A lone tyrosine is the only aromatic residue in a loop-rich site on our target, protocatechuate dioxygenase from the Terrabacteria group. The binder is a nanobody, and both chains are numbered sequentially, not by an antibody scheme.

Target sequence: MDDHDRGLAFDLATLGRRRILALLGGAGLSVIAGCATPSPQPTTTATGATSAACADPIPEETAGPYPGDGSNGPNVLTESGIVRSDIRSSFGTSTTTANGVPLTIELTVVENCVPAVGVAVYLWQCDIDGRYSMYSQGVTGENYLRGVQESDAQGKVRFTSVFPAAYAGRWPHIHFEVYPSLAEATKAGDPLVTSQLALPEDVCDKVYATDGYSQSVRNMGRTSLESDNVFRDGHDSQLAATTGDVTSGYTATLTVGV

Starting binder: EVQLVESGGGVVQPGGSLRLSCAASGFTGDIFMMYWYRQAAGIERELIASIFNDGSTNYVDSVKGRFTISRDNSENTMYLQMNSLRAEDTGLYYCAAEGPDPRNPKRFKNYWGQGTLVTVSS

Co-folded model of the target and the binder:
């Protein structure tokens, strides 16, 4: 756990982009103190902190050139097998498995302080070499590191993946789209939001020091969150809290307001 | 009112060159990404090159070294210089762009041109 990322923890509640009040609900799995108790006595009212389930809508970000959602040709969303948690392997005609430091990705989707139950998240990322399945040379016949999950009663989706490379010109990131339902996602309908999450620099530095990520070391030296074309206008609500180690793997978590 | 209009297609012999242009109009903000796709008969449209608004580029290997994508942000125009053309380069070439949705400018949307035909024949 990175206490430094939480050294400014007192500002977490202020980062809504913040046109939609999140509502406490299922994500209030006992974790979320009742938001606003309409406090009776004001001698010292300990108003419950704004719930972690309350988040402003996440900023829209480009899907980039490799979405695989049918918007620019290739479409994995309509392929049987795309609804899955473990995205490390291709499915269908290939079983190729992507290599890398293990990464679990957990998104909590909220709307108006309430878990967004039964929405679908399509998530995709590059592999250890910075290649995107379905698009990049050498992996055009693959569909690994792409998957769809339906949010649970707490608004959560979970993916089993590997840590993405830092490819030239971009800060390390993972793409996602949120759809109103599995049915909308798997027919490649219109998402509610398209965005990206950023991975923290200190974690990236540790992962990229391991075997197989040497190209990412070079690329990290040429990028920053402040210079990245996607994240330079604001990235605080898109930076995933990431904990773990290179041996047992990392877990990246982010609350996604829609 | 957003439009992408391709031009420069035509018939060329193998080993020849063509320069495609894509003029973009009607966008209310920056175009983040512009793309060239091609579609040969009977196959799905394939991405062949992309360019960010900062000029950084990506190519698929089948065109790398032969094709050059560029853009002029002040004119919202993208180009594809195609050299050393081969018969397998024959197809409809589409310009595409990812930029703001005029009805919801915080959201990005993909836009497509009509395509310009390139025929490489001996």
């Amino acid at each position: 756990m990175d206490d430094h990322d939480r050294g400014l923890a007192f500002d977490l509640a202020t980062l809504g982009r913040r046109r939609i009040l999140a509502l406490l609900g299922g994500a209030g799995l006992s974790v979320i103190a009742g938001c606003a108790t309409p406090s009776p006595q004001p001698t010292t009212t300990a108003t419950g902190a704004t719930s972690a389930a309350c988040a402003d809508p996440i900023p829209e970000e480009t899907a980039g050139p490799y979405p695989g959602d049918g918007s620019n040709g290739p479409n994995v969303l309509t392929e049987s097998g795309i609804v899955r948690s473990d995205i490390r392997s291709s499915f269908g005609t290939s079983t190729t498995t992507a290599n890398g430091v293990p990464l679990t990705i957990e998104l909590t989707v909220v709307e108006n302080c309430v878990p967004a139950v039964g929405v679908a998240v399509y998530l995709w990322q590059c592999d250890i070499d910075g290649r995107y399945s379905m698009y990049s040379q050498g992996v055009t016949g693959e569909n690994y590191l792409r998957g769809v999950q339906e949010s649970d009663a707490q608004g959560k989706v979970r993916f089993t993946s590997v840590f993405p490379a830092a490819y030239a010109g971009r800060w390390p990131h993972i793409h996602f789209e949120v759809y109103p339902s599995l049915a909308e996602a798997t027919k490649a309908g219109d998402p509610l939001v398209t965005s990206q999450l950023a991975l923290p620099e200190d974690v990236c530095d540790k992962v990229y020091a391991t075997d197989g990520y040497s190209q990412s070391v070079r690329n990290m030296g040429r990028t920053s969150l402040e210079s990245d074309n996607v994240f330079r206008d604001g990235h605080d609500s898109q930076l995933a809290a990431t904990t773990g180690d290179v041996t047992s793997g990392y877990t990246a978590t982010l609350t996604v307001g829609v | 009112e957003v439009q992408l209009v391709e031009s420069g297609g035509g018939v060329v012999q193998p080993g020849g060159s063509l320069r495609l242009s894509c003029a973009a109009s009607g966008f209310t903000g920056d175009i983040f990404m512009m793309y060239w796709y091609r579609q040969a008969a009977g196959i799905e449209r394939e991405l062949i090159a992309s360019i960010f608004n900062d000029g950084s580029t990506n190519y698929v290997d089948s065109v790398k070294g032969r094709f050059t994508i560029s853009r002029d942000n002040s004119e919202n125009t993208m180009y594809l210089q195609m050299n050393s053309l081969r018969a397998e380069d024959t197809g409809l070439y589409y310009c595409a762009a990812e930029g703001p949705d005029p009805r919801n400018p915080k959201r990005f949307k993909n836009y497509w041109g009509q395509g310009t035909l390139v025929t490489v024949s001996s």

All structures here are predicted by computer, and each outcome is calculated at the interface rather than measured. Every trial is compared with the baseline, the best design so far. At first that is the starting binder, which has no reliable placement on the target.

## Trial 1

Does F52W+D54S+S56D+N58E strengthen binding to the target?

Prediction: Yes, it strengthens binding greatly.

The binder now takes a definite pose. In its CDR2 loop, Trp52 rests against target Thr62, Arg170, Asn229 and Val230, while Ser54 and Asp56 both hydrogen-bond to target Asn229. Binder Glu58 only grazes target Ala168 and Arg170. Tryptophan's broad ring plausibly bridges the target's loops while its polar neighbours set the orientation, though no swap is isolated. All four enter the baseline.

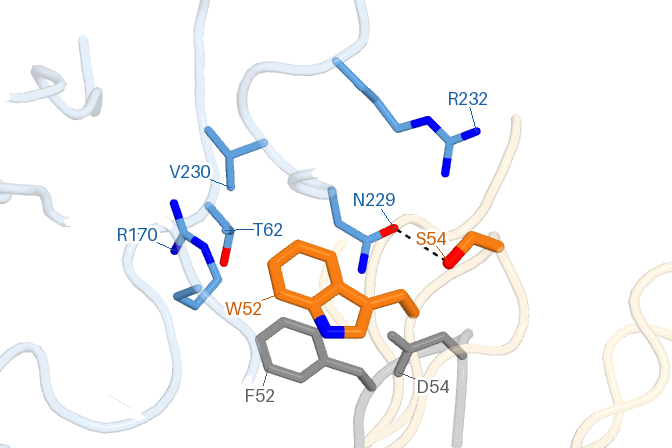
F52W and D54S near target Thr62, Arg170 and Asn229, with old side chains gray, new ones orange and target residues blue. Here and below, any dashes link polar atoms that lie close in one sampled model; the text follows the consensus of the predictions, so the two can differ.

## Trial 2

Would W52Y+R107Y strengthen the binder's grip?

Prediction: No, it weakens the grip severely.

In the baseline, Arg107 of CDR3 forms a salt bridge with target Glu60 and lies against Pro191, Leu192 and Val193. Tyrosine cannot supply that charge, and at binder position 52 it offers a smaller ring. Either loss could explain why no dependable pose remains.

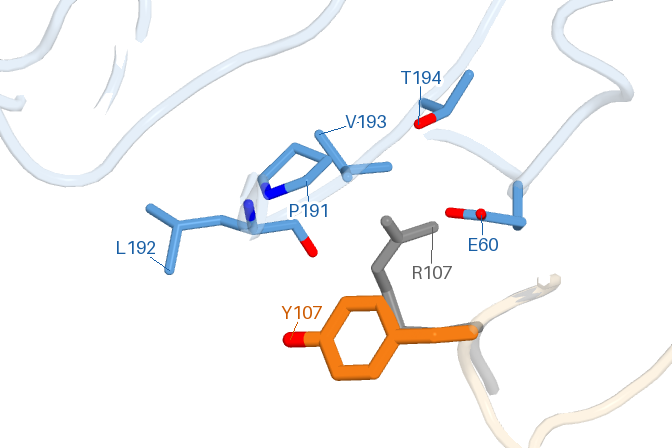
R107Y overlaid on the baseline pose, near target Glu60 and Leu192.

## Trial 3

What does F32L+D56N do to affinity?

Prediction: It lowers affinity sharply.

Phe32 in CDR1 normally leans on target Thr62, and binder Asp56 bonds to target Asn229. The swaps look mild, but they remove a ring and a charge, and the binder's placement becomes uncertain. Asparagine can still hydrogen-bond, so the contacts leave the cause unclear.

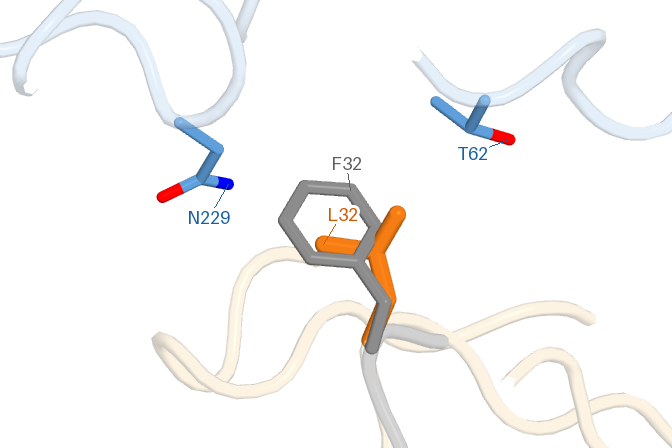
F32L with target Thr62 and Asn229.

## Trial 4

Which way does binding move with F32N+M33N+E58H+R107T?

Prediction: Steeply downward.

No convincing pose emerges. Binder Met33 and Glu58 only skim the target in the baseline, so the likelier costs are Phe32's packing and Arg107's salt bridge. Threonine is too short and uncharged to imitate arginine.

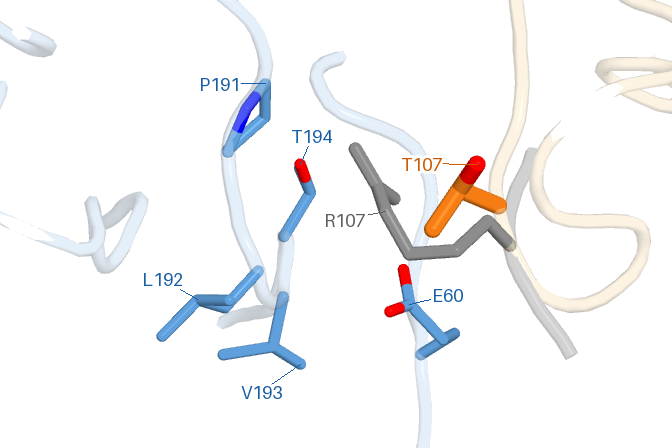
R107T with target Glu60 and Pro191 through Thr194.

## Trial 5

Does S54I+E98D+R107Y+F108M improve binding, or is it a liability?

Prediction: It is a major liability.

In the baseline's CDR3, Glu98 hydrogen-bonds to target Thr62 and the Ala63 backbone. Binder Phe108 covers target Glu60 through Thr62, its own backbone bonding to Glu60. The variant has no settled pose, perhaps because aspartate reaches less far, isoleucine lacks serine's hydroxyl and arginine is gone.

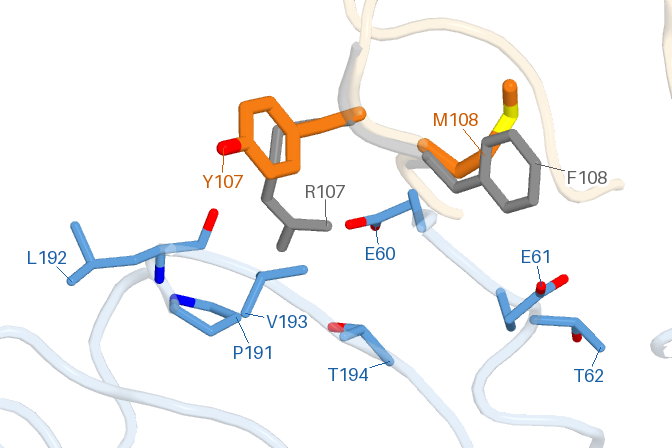
R107Y and F108M overlaid on the baseline pose, near target Glu60, Thr62 and Leu192.

## Trial 6

Does Y35K+S54D+R107K+N110R strengthen binding?

Prediction: No, binding gets much weaker.

Before the swaps, Tyr35 of CDR1 sits against target Pro65, and Asn110 of CDR3 hydrogen-bonds to target Ser71. Afterwards the binder cannot be placed reliably. Aromatic rings suit proline's surface, so lysine may be a poor substitute, but all four swaps alter contacting residues.

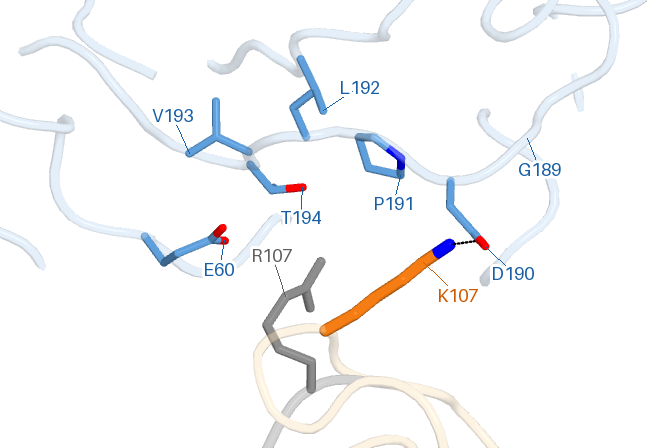
R107K with target Glu60, Asp190 and Leu192.

## Trial 7

Would M33F+D56Q+K106G+F108L tighten the grip on the target?

Prediction: No, it loosens the grip considerably.

Binder Phe33 gains packing against target Thr62, Gly64 and Pro65, and binder Gln56 keeps the bond to target Asn229 while adding one to the Gly169 backbone. Binder Gly106 stays marginal. However, the pose shifts: binder Leu108 retains only packing against target Glu60, and Arg107 stops packing there. The CDR3 losses seem to outweigh the new contacts.

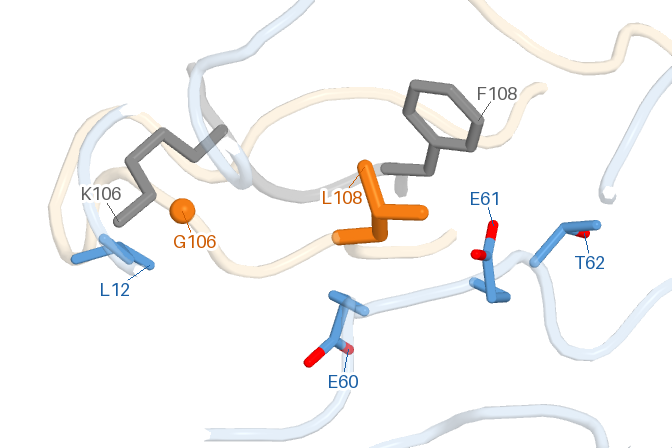
F108L and K106G with target Leu12 and Glu60 through Thr62.

## Trial 8

What does F32N+W52S do to the binder's affinity?

Prediction: Affinity falls a long way.

Both binder rings press on target Thr62 in the baseline. Small polar replacements probably leave that surface uncovered, and no trustworthy pose is found.

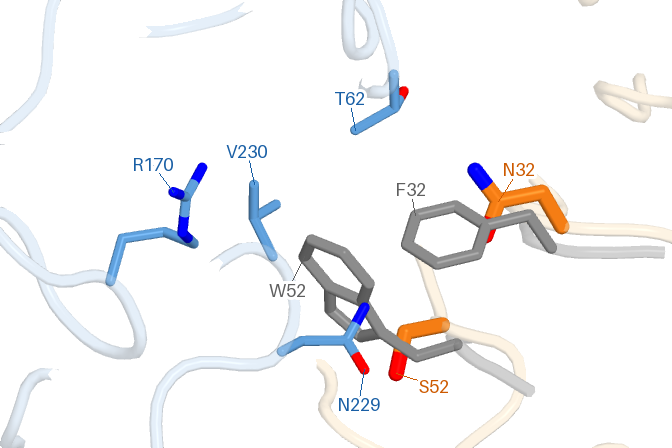
W52S and F32N with target Thr62, Arg170, Asn229 and Val230.

## Trial 9

In which direction does E58I+R107K shift binding?

Prediction: Downward, by a wide margin.

Binder Ile58 merely brushes target Tyr66. Binder Lys107 still lies against target Glu60 and Leu192 and bonds to the Pro191 and Leu192 backbone, but the salt bridge disappears, as does binder Phe108's hold on Glu60. Positive charge alone appears insufficient: arginine's wider, forked tip may be what fits.

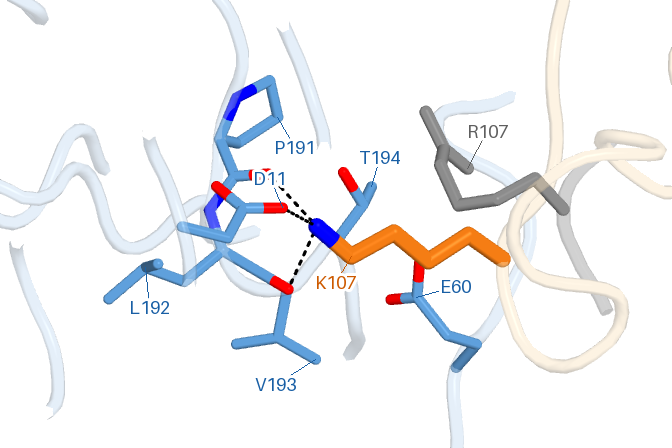
R107K with target Glu60, Pro191 and Leu192.

## Trial 10

Is W52F+E58F+R107Y+F108R an improvement or a liability?

Prediction: It is a serious liability.

The binder loses its defined pose. Moving arginine one place along does not rescue this combination, which shrinks the ring at binder position 52 and removes the one lying over target Glu60 through Thr62.

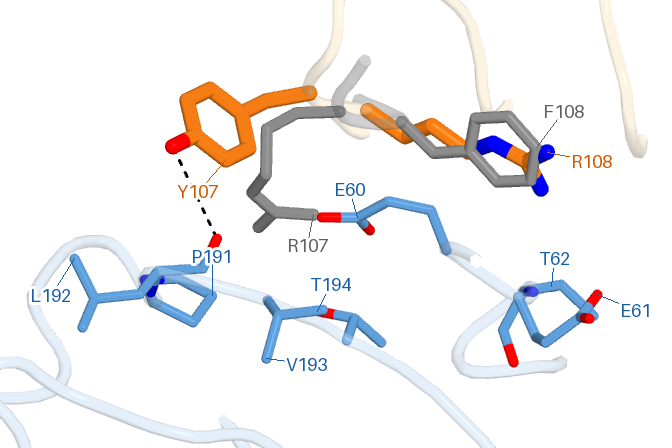
R107Y and F108R with target Glu60, Thr62 and Leu192.

## Trial 11

Does F32Y+R107W make binding stronger?

Prediction: No, it becomes far weaker.

Binder position 32 gains a hydroxyl where it meets target Thr62, and position 107 trades charge for bulk. The pose becomes doubtful, plausibly because tryptophan cannot form a salt bridge with target Glu60.

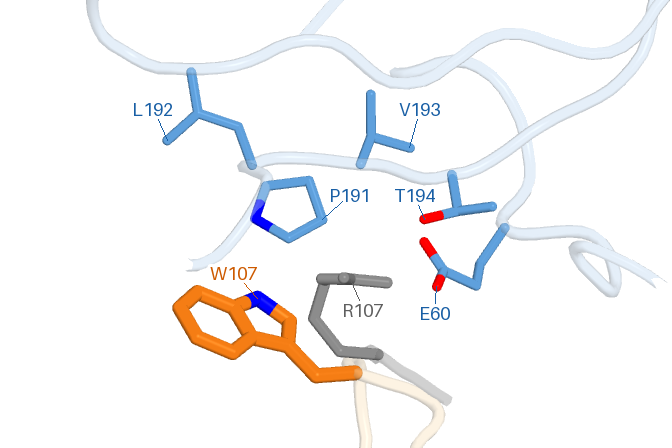
R107W overlaid on the baseline pose, near target Glu60 and Val193.

## Trial 12

Would K106R+N110L strengthen how the binder grips the target?

Prediction: Yes, it strengthens the grip.

Binder Arg106, like the lysine before it, only grazes target Glu60. Binder Leu110 gives up the hydrogen bond to target Ser71 and lightly touches Ser71 and Asn72. These contacts do not explain the gain, although a hydrogen bond can be worth little where water competes. Both swaps join the baseline.

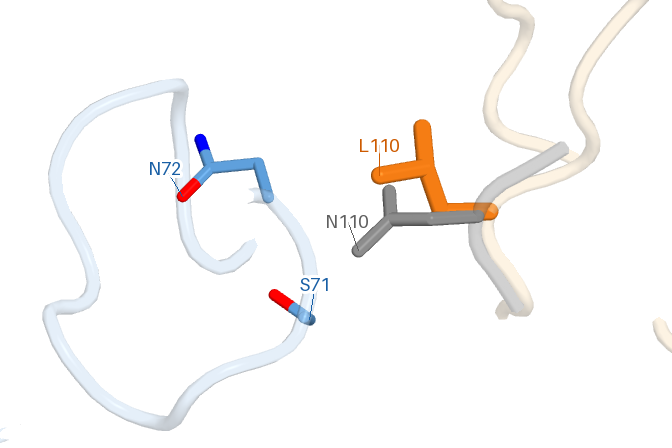
N110L with target Ser71 and Asn72.

## Trial 13

What happens to affinity with Y35Q+W52L+N53Q+E98Y?

Prediction: It drops heavily.

No clear pose survives. Binder Asn53 hardly reaches target Arg232, so suspicion falls on the lost rings at binder positions 35 and 52, and on bulky tyrosine replacing the glutamate that bonds to target Thr62.

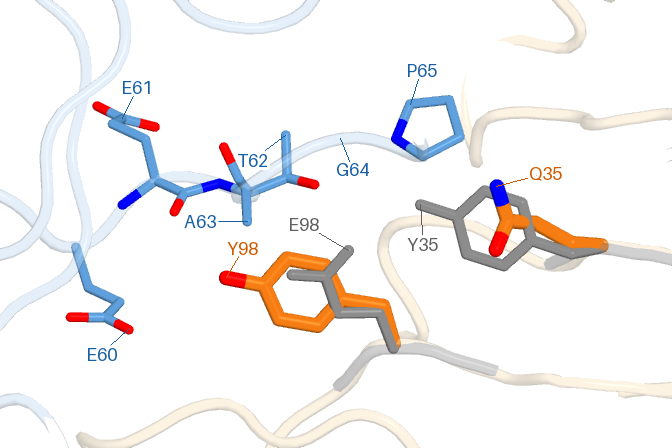
E98Y and Y35Q overlaid on the baseline pose, near target Thr62 and Pro65.

## Trial 14

Which way does binding go with N53W+D56T+E98T+L110D?

Prediction: Downward; it deteriorates markedly.

Threonines replace the binder carboxylates that bond to target Asn229 and Thr62, while the other swaps put bulk and charge at glancing contacts. Losing those hydrogen-bond acceptors may be why the placement turns unreliable.

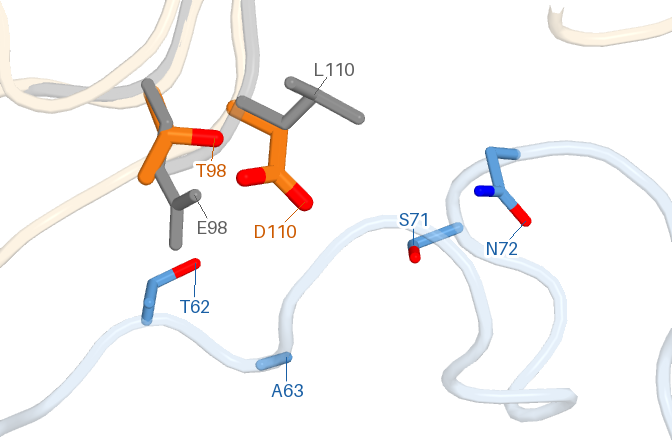
E98T and L110D overlaid on the baseline pose, near target Thr62, Ser71 and Asn72.

## Trial 15

Does Y35T+W52H+D56L+F108S help binding or hinder it?

Prediction: It hinders binding badly.

Three aromatic binder side chains shrink, and leucine cannot reproduce aspartate's bond to target Asn229. The variant has no credible pose, probably reflecting several losses together.

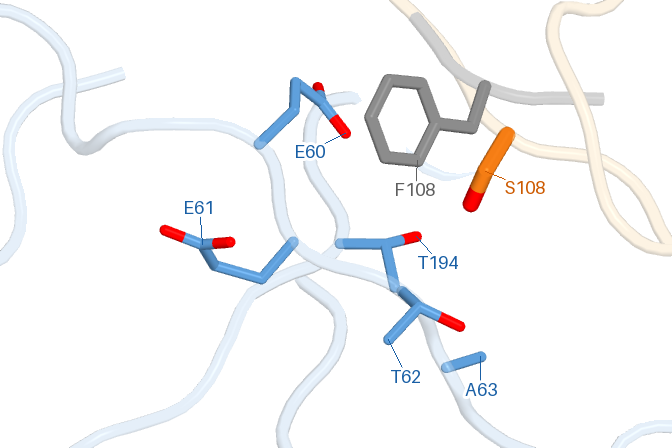
F108S with target Glu60 through Ala63 and Thr194.

## Trial 16

Does F32V+F108L strengthen binding?

Prediction: No, binding stays about the same.

The pose shifts, binder Val32 makes no lasting contact, and binder Leu47 leaves target Tyr66. Yet binder Leu108 packs against target Glu60 and Glu61 and keeps the backbone bond to Glu60, which is lost in trial 7. That bond may matter more than either phenylalanine ring. The baseline is unchanged.

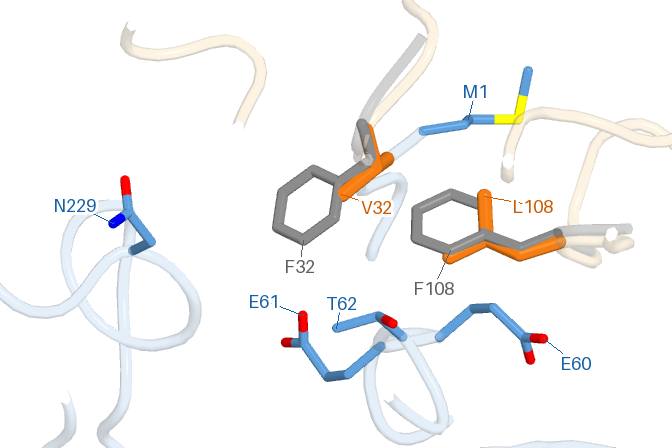
F108L and F32V with target Glu60, Glu61 and Thr62.

## Trial 17

Would E58D+R107F give a firmer grip?

Prediction: No, the grip is much weaker.

Binder Asp58 loses an already faint contact. Binder Phe107 rests against target Glu60 and Leu192, but lacks the salt bridge and the hydrogen bonds that arginine makes in this baseline to target Thr194 and the Pro191 backbone. The pose moves, and binder Phe108 leaves target Thr62. Packing alone seems unable to replace those polar links.

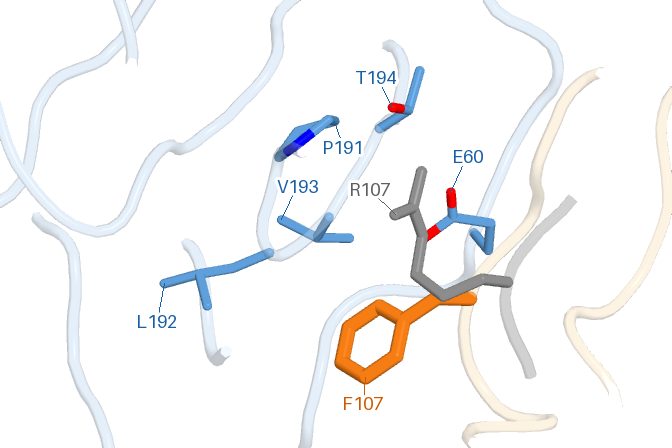
R107F with target Glu60, Leu192 and Thr194.

## The resulting design

The best design overall comes from trial 12 and carries F52W+D54S+S56D+N58E+K106R+N110L, with a confidently predicted interface.

Final sequence: EVQLVESGGGVVQPGGSLRLSCAASGFTGDIFMMYWYRQAAGIERELIASIWNSGDTEYVDSVKGRFTISRDNSENTMYLQMNSLRAEDTGLYYCAAEGPDPRNPRRFKLYWGQGTLVTVSS

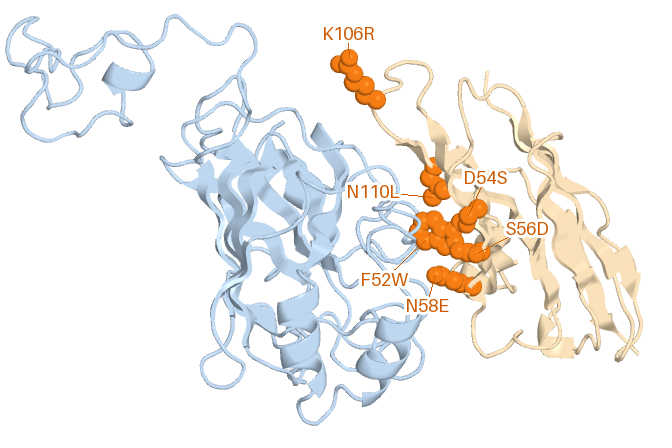
The final complex, with the target pale blue, the binder pale orange and side chains that differ from the start as orange spheres.

## What this target wants

The predictions favor arginine at binder position 107, linking target Glu60 to the Pro191 through Thr194 stretch, and tryptophan at 52, spanning target Thr62, Arg170, Asn229 and Val230. They also favor hydrogen-bond partners: binder Ser54 and Asp56 for target Asn229, and binder Glu98 for target Thr62. Binder Tyr35 covers target Pro65, supported by framework Leu47, while framework Tyr37 and Trp112 meet target Asn72.

Binder position 108 appears to suit a hydrophobic residue whose backbone still reaches target Glu60, and position 32 can do without its ring in at least one combination. Binder Arg106 and Leu110 are favored as a pair.

Because swaps always come in groups, these roles are inferences. Still, the predictions argue against replacing the binder's Arg107, even with lysine, shrinking its Trp52 or Tyr35, or disturbing its polar partners for target Asn229 and Thr62.